# Side-chain substitutions in a minibinder against archaeal Ssb

An exposed tryptophan sits on the β-strands of the target, the archaeal single-stranded DNA binding protein Ssb, amid valines, threonines and charged side chains. A helical minibinder of 91 residues is modelled against this surface. All structures here are computed, and every binding outcome is inferred from them, not measured.

Target sequence: MIAQLIPGMKDLKINGKIDSKSEKRSVNTRYGKTFVCDVLLKDESGKVELTLWGDQAGLVKEGDNVEIHGAYTTEWQGITKLNIPKSGEIKKV

Starting binder sequence: SREEMIRLLNLALSTAYRIKQAASKGQKGRVRELLNTLRRIAREAAGYKEIANLVRRTIRAVEKAGSDAETVDAARNGIYEVKAEMNEVMQ

Structure prediction before any mutation:
Amino acid sequence: MIAQLIPGMKDLKINGKIDSKSEKRSVNTRYGKTFVCDVLLKDESGKVELTLWGDQAGLVKEGDNVEIHGAYTTEWQGITKLNIPKSGEIKKV
Amino acid sequence: SREEMIRLLNLALSTAYRIKQAASKGQKGRVRELLNTLRRIAREAAGYKEIANLVRRTIRAVEKAGSDAETVDAARNGIYEVKAEMNEVMQ
């Protein structure tokens, strides 16, 4: 459940619905040029910001139900944020 | 070490978020102070060239920005560069 996320968690399996999605932004990284967006992922317990990259950023839209595997959490000023490493995945369900 | 890379990336991430926040409020003096913090992070990251380089790219982008809006954009790009590197370290 999203409300149970705390910073430093790894290898997470999370289900939720895309509550909002930012515009895609082009970013140059040392791994190449890619796209990024931020989404607000929600379930019955709460919401968490999730950053999506490349094809993942184009895959989802507001209202989609998704399943996420291999995610980890980080923190900024007490706010937990969700991320998917390259070994993880997100899929529509 | 992986732990040291994560620590440095978290410091860079926090600092980039603070620059974005300060710039959105027009706090140019605070942006200048936070740039000094990024410069210290880049020096601490000397043993981790990719981290030092992404921090330096963010510093240059903020220095080049000609408005508060451009500073916000530079900081946002820096946040995403840090997140991209974190994704590599965390896999």
């Amino acid at each position: 459940m999203i409300a149970q996320l705390i910073p430093g968690m790894k290898d997470l399996k999370i289900n939720g619905k895309i509550d909002s999605k930012s515009e895609k932004r082009s970013v140059n990284t040392r791994y190449g040029k890619t796209f990024v967006c931020d989404v607000l992922l929600k379930d019955e317990s709460g919401k968490v910001e999730l950053t999506l990259w490349g094809d993942q950023a184009g895959l989802v839209k507001e209202g989609d139900n998704v399943e996420i595997h291999g995610a980890y959490t980080t923190e900024w000023q007490g706010i937990t944020k969700l991320n998917i490493p390259k070994s993880g995945e997100i899929k529509k369900v | 070490s992986r732990e040291e890379m994560i620590r440095l990336l978290n410091l860079a991430l926090s600092t980039a978020y603070r620059i974005k926040q300060a710039a959105s409020k027009g706090q140019k003096g605070r942006v200048r102070e936070l740039l000094n913090t990024l410069r210290r992070i880049a020096r601490e990251a000397a043993g981790y060239k990719e981290i030092a380089n992404l921090v330096r790219r963010t510093i240059r982008a903020v220095e080049k920005a000609g408005s508060d809006a451009e500073t916000v954009d530079a900081a946002r790009n820096g946040i995403y560069e840090v997140k991209a590197e974190m994704n590599e370290v965390m896999q």

Binder helix 4 lies across that tryptophan, Ssb W53, while helix 1 reaches Ssb W76 and helix 3 meets Ssb R30. Residues marked Ssb belong to the target, and all others to the binder. Each trial modifies the current lead, initially the starting design.

## E to R at position 50 and A to V at position 84

The variant with E to R at position 50 and A to V at position 84 looks like a worse predicted binder than the current lead and is set aside. In helix 3, R50 replaces a salt bridge to Ssb R30 with a like charge. V84 keeps alanine's contacts with Ssb T29 and W53. Repulsion is a plausible cause, although the substitutions are not separated.

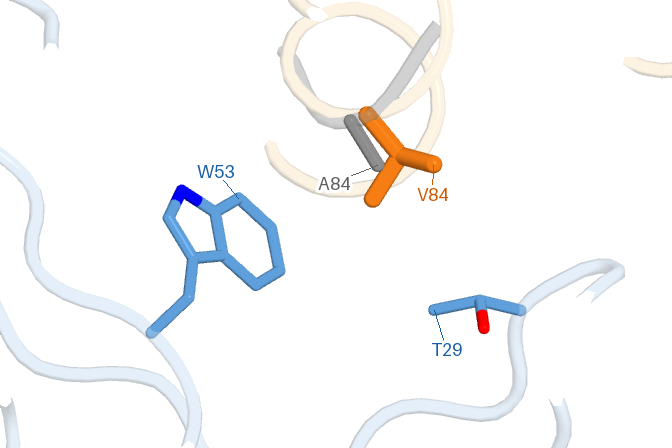
A to V at position 84 beside Ssb T29 and W53, with the old side chain gray, the new one orange and target residues blue. Throughout, dashed lines are the polar contacts of just the one model drawn; a bond that most other predictions lack is treated as absent in the text.

## S to N at position 14 and R to Q at position 76

Given S to N at position 14 and R to Q at position 76, predicted binding rises, and both are carried forward. Q76 in helix 4 still rests against Ssb R25, without arginine's like charge, and N77 gains a hydrogen bond to that residue. N14 in helix 1 only grazes Ssb E75 and W76. Relief of repulsion may explain the gain, but either substitution could contribute.

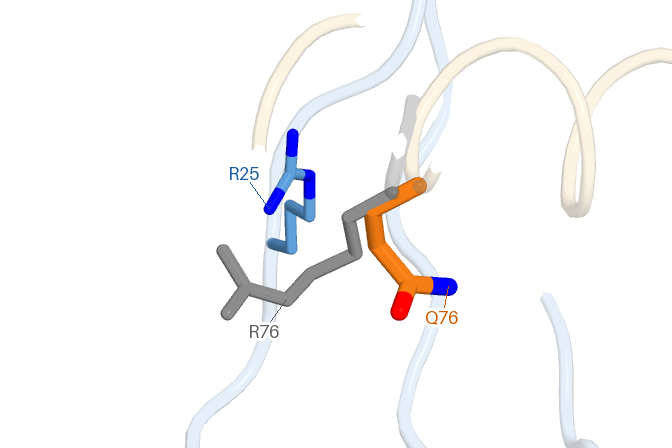
R to Q at position 76 beside Ssb R25.

## Y to L at position 80 and Q to Y at position 91

Predicted binding under Y to L at position 80 and Q to Y at position 91 is impaired, so the current lead stands. Y80 in helix 4 lies against Ssb R25, V27, V36, D38, T51 and W53. Leucine, shorter and lacking a hydroxyl, loses contact with Ssb T51 and a hydrogen bond to Ssb D38. Terminal residue 91 shifts from Ssb K86 to S87, which may also matter.

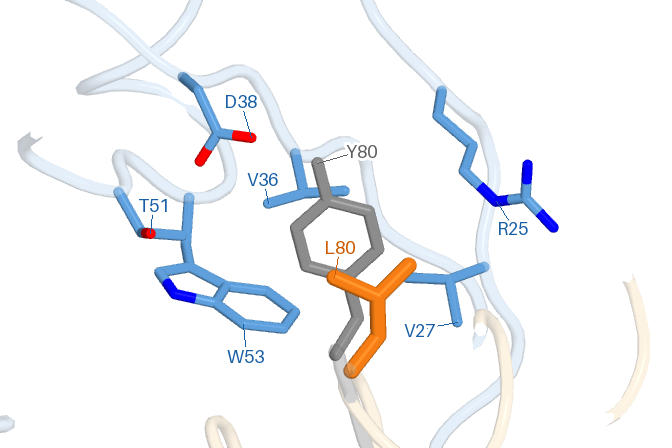
Y to L at position 80 among Ssb R25, V27, V36, D38, T51 and W53.

## Y to E at position 17

With Y to E at position 17, modelled binding parallels that of the current lead, which keeps tyrosine. Either side chain reaches from helix 1 to Ssb W76, suggesting that this contact does not require a ring.

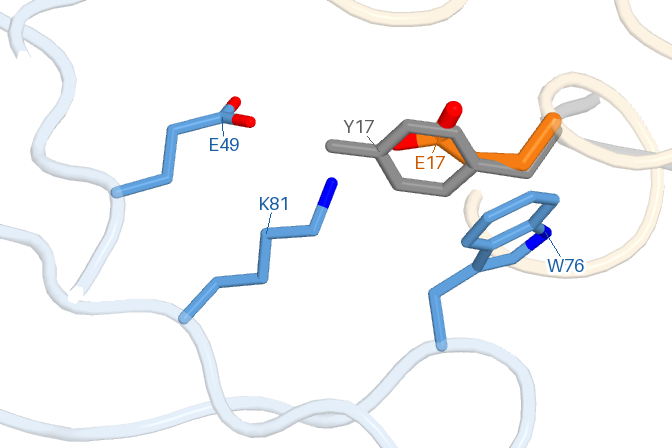
Y to E at position 17 with Ssb E49, W76 and K81.

## M to L at position 86

The variant with M to L at position 86 looks like neither a better nor a worse predicted binder, and methionine stays. M86 in helix 4 leans on Ssb Y72, whereas leucine only brushes Ssb Y72 and T74. Looser packing here appears tolerable.

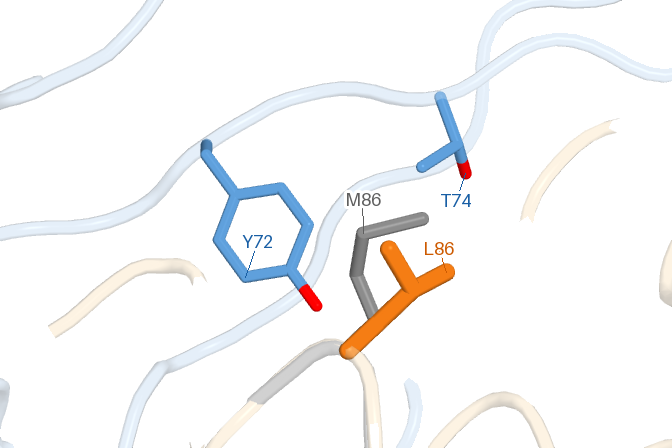
M to L at position 86 beside Ssb Y72 and T74.

## E to L at position 81

Given E to L at position 81, computed binding rises, and the variant becomes the current lead. Glutamate in helix 4 skims Ssb N28, and leucine extends this light contact to Ssb V27 and T29. R57 gains a hydrogen bond to the Ssb N28 backbone, while N77 loses its bond to Ssb R25. A nonpolar side chain may suit this strand because it sheds water more readily than a carboxylate.

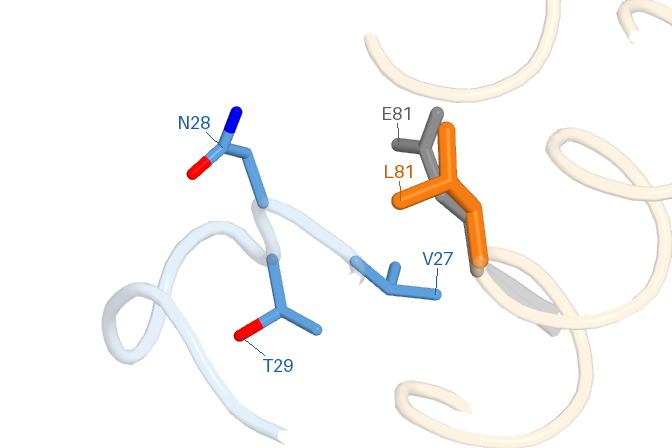
E to L at position 81 beside Ssb V27, N28 and T29.

## Y to A at position 80 and A to V at position 84

Predicted binding under Y to A at position 80 and A to V at position 84 is severely impaired, and neither is kept. Of tyrosine's partners, A80 retains only Ssb V27, while V84 adds contact with Ssb Y31. Removing the ring and its hydrogen bond probably leaves the strands poorly covered, though valine may share the cost.

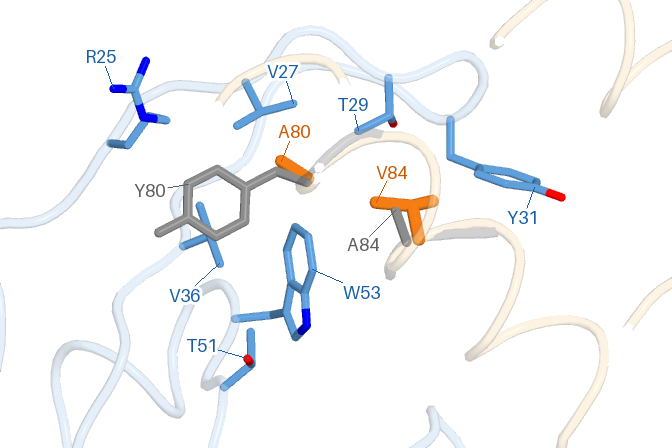
Y to A at position 80 and A to V at position 84 with Ssb V27, T29, Y31 and W53.

## M to V at position 86

With M to V at position 86, the variant underperforms the current lead in predicted binding and is dropped. Valine still touches Ssb Y72, but elsewhere Y80 loses Ssb T51, N87 loses Ssb P85, and D73 loses a backbone hydrogen bond to Ssb R25. Since leucine is tolerated, valine's β-branched shape may disturb how helix 4 sits.

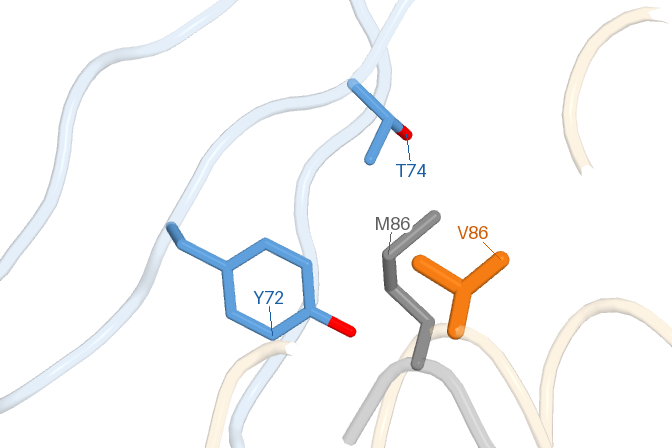
M to V at position 86 beside Ssb Y72 and T74.

## Q to E at position 21 and M to Y at position 90

The variant with Q to E at position 21 and M to Y at position 90 looks level with the current lead in predicted binding and is not adopted. E21 in helix 1 preserves glutamine's hydrogen bond to Ssb Q77. Near the end of helix 4, Y90 keeps Ssb Y72 but loses Ssb K10. New packing of R18 on Ssb W76 and M86 on Ssb T74 may compensate.

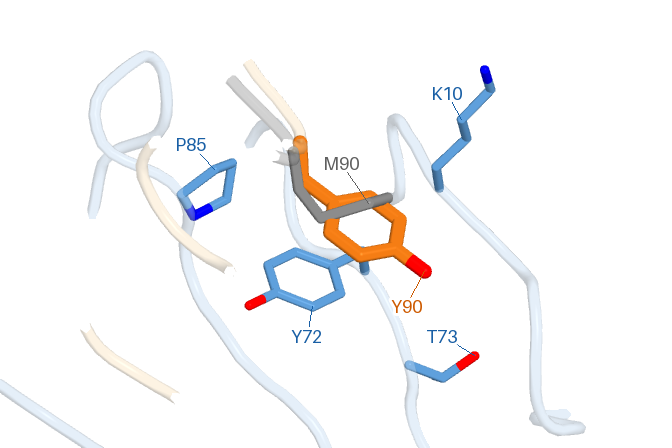
M to Y at position 90 with Ssb K10, Y72, T73 and P85.

## R to A at position 57 and Y to V at position 80

Given R to A at position 57 and Y to V at position 80, expected binding drops sharply, and both are discarded. A57 in helix 3 gives up the bond to the Ssb N28 backbone. V80 no longer reaches Ssb R25, D38 or T51, and K83 loses its salt bridge to Ssb E49. This again suggests a need for tyrosine, without isolating it.

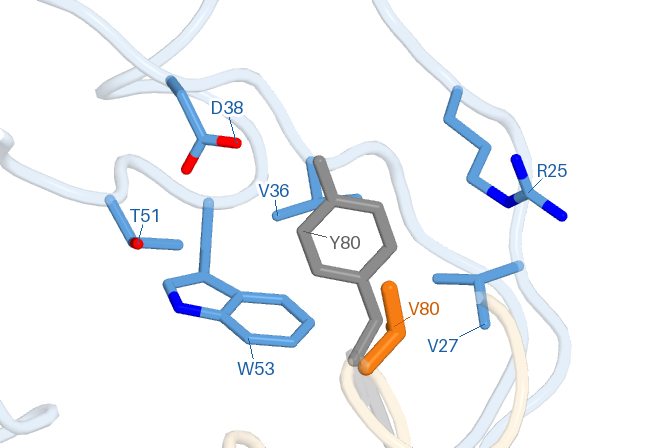
Y to V at position 80 among Ssb R25, V27, V36, D38, T51 and W53.

## M to Y at position 90

Predicted binding under M to Y at position 90 alone is preserved, and the current lead is unchanged. Tyrosine again holds Ssb Y72 and releases Ssb K10, while M86 gains Ssb T74. Either bulky side chain seems adequate.

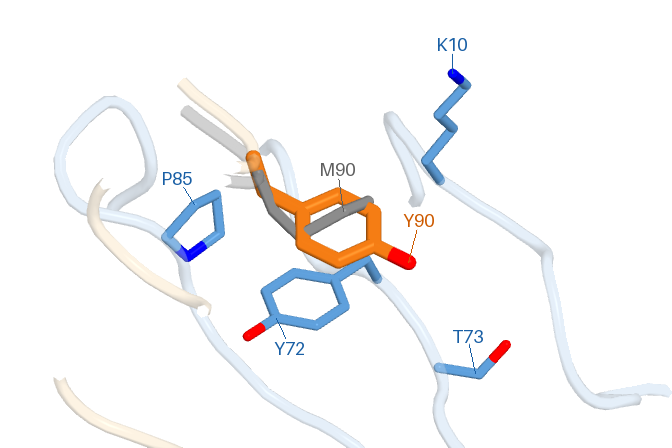
M to Y at position 90 near Ssb K10, Y72, T73 and P85.

## D to E at position 73

With D to E at position 73, computed binding parallels that of the current lead, so aspartate remains. Both acids make a salt bridge and a backbone hydrogen bond from helix 4 to Ssb R25, which apparently accommodates either length.

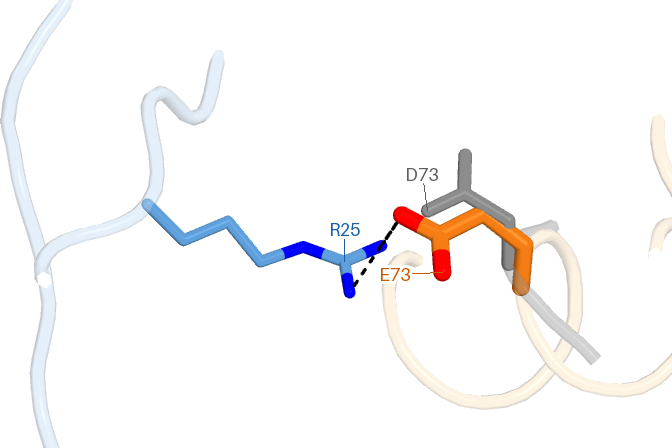
D to E at position 73 beside Ssb R25.

## L to W at position 13 and A to H at position 84

The variant with L to W at position 13 and A to H at position 84 looks no better or worse in predicted binding and is not retained. W13 in helix 1 reaches Ssb W76, where leucine has no lasting target contact, and H84 adds Ssb Y31. The hydrogen bond to Ssb Y31 passes from E85 to E88, which also pairs with Ssb R30. The contacts do not explain why these additions bring no gain.

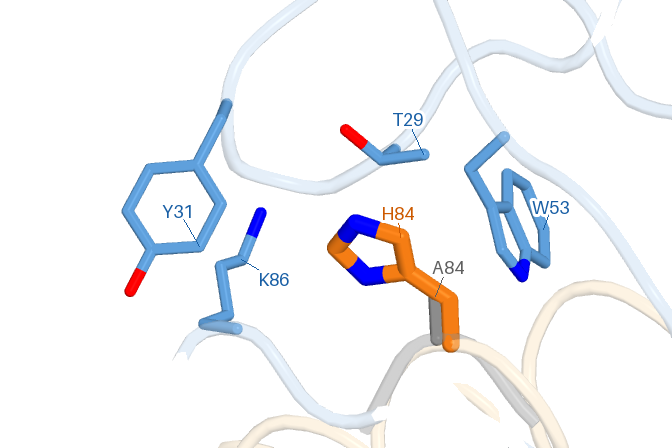
A to H at position 84 with Ssb T29, Y31, W53 and K86.

## E to V at position 85 and N to F at position 87

Given E to V at position 85 and N to F at position 87, modelled binding drops steeply, and the current lead stands. V85 forfeits a salt bridge to Ssb R30 and a hydrogen bond to Ssb Y31. F87 lies against Ssb W53, P85 and K86 but lacks asparagine's hydrogen bonds to Ssb Y72 and the Ssb I84 backbone. Nonpolar bulk seemingly cannot replace these polar links from helix 4, though each substitution's share is unknown.

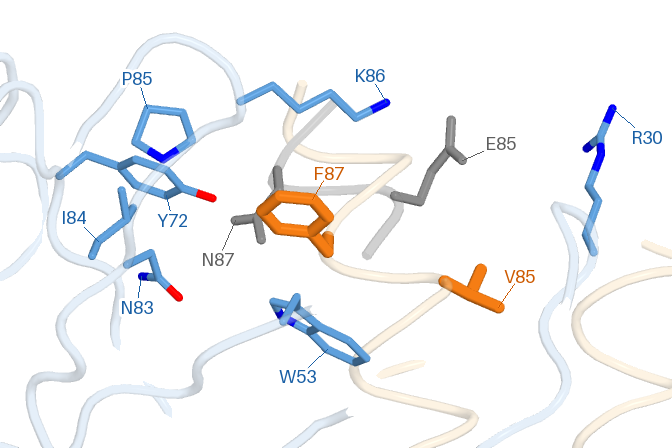
E to V at position 85 and N to F at position 87 with Ssb R30, W53, Y72, I84, P85 and K86.

## R to T at position 18 and R to Q at position 57

Predicted binding under R to T at position 18 and R to Q at position 57 is improved, and both enter the current lead. R18 merely grazes Ssb Q77, whereas T18 hydrogen-bonds to Ssb W76. L13 now meets Ssb T74, Y17 meets Ssb K81, and E85 settles against Ssb Y31. Q57 loses the bond to Ssb N28, so closer seating of helix 1 may underlie the pair's gain.

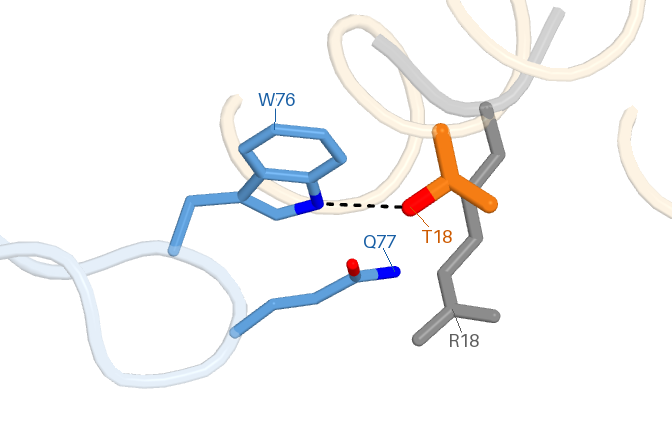
R to T at position 18 beside Ssb W76 and Q77.

## N to L at position 14

With N to L at position 14, the variant greatly underperforms the current lead in predicted binding and is rejected. N14 by now rests on Ssb W76, whereas leucine only brushes Ssb Q77, and E85 also loses its packing against Ssb Y31. A small polar residue may fit better here, although these changes hardly account for so large a loss.

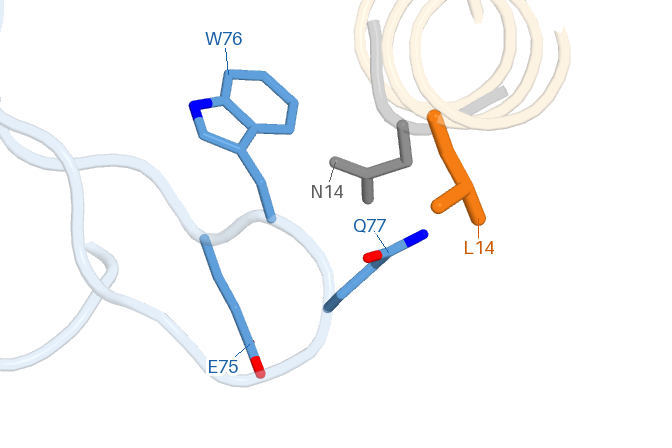
N to L at position 14 with Ssb E75, W76 and Q77.

## The resulting design and the preferences of Ssb

Best design overall: SREEMIRLLNLALNTAYTIKQAASKGQKGRVRELLNTLRRIAREAAGYKEIANLVRQTIRAVEKAGSDAETVDAAQNGIYLVKAEMNEVMQ

This design carries N14, T18, Q57, Q76 and L81. It is predicted to bind far better than the start, and its interface is modelled with confidence.

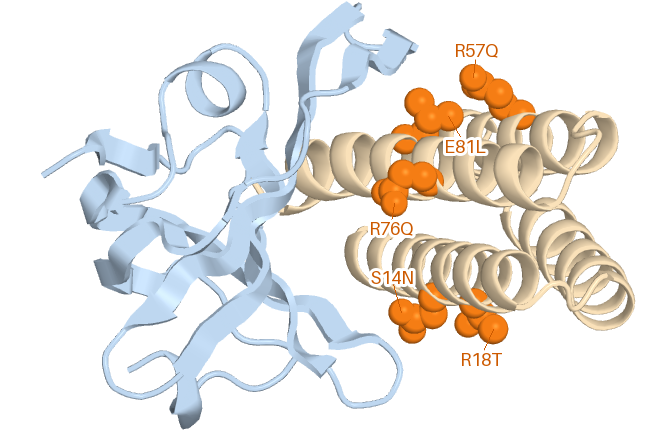
The whole final complex, with Ssb pale blue, the binder pale orange and side chains that differ from the start as orange spheres.

The predictions favor an interface built on helix 4. Tyrosine at position 80 covers the patch around Ssb W53 and hydrogen-bonds to Ssb D38, beside K83, never varied, which pairs with Ssb D38 and E49. Glutamate at 85 and asparagine at 87 supply polar links. Leucine suits position 81, methionine or leucine 86, and methionine or tyrosine 90. Near Ssb R25, the favored arrangement is an acid at 73 and a neutral residue at 76. On helix 1, small polar residues at 14 and 18 engage Ssb W76.

The predictions disfavor leucine at 14 and valine at 86. On the less direct evidence of paired substitutions, they also argue against arginine at 50 or 76, aliphatic replacements for Y80, and nonpolar residues at 85 and 87.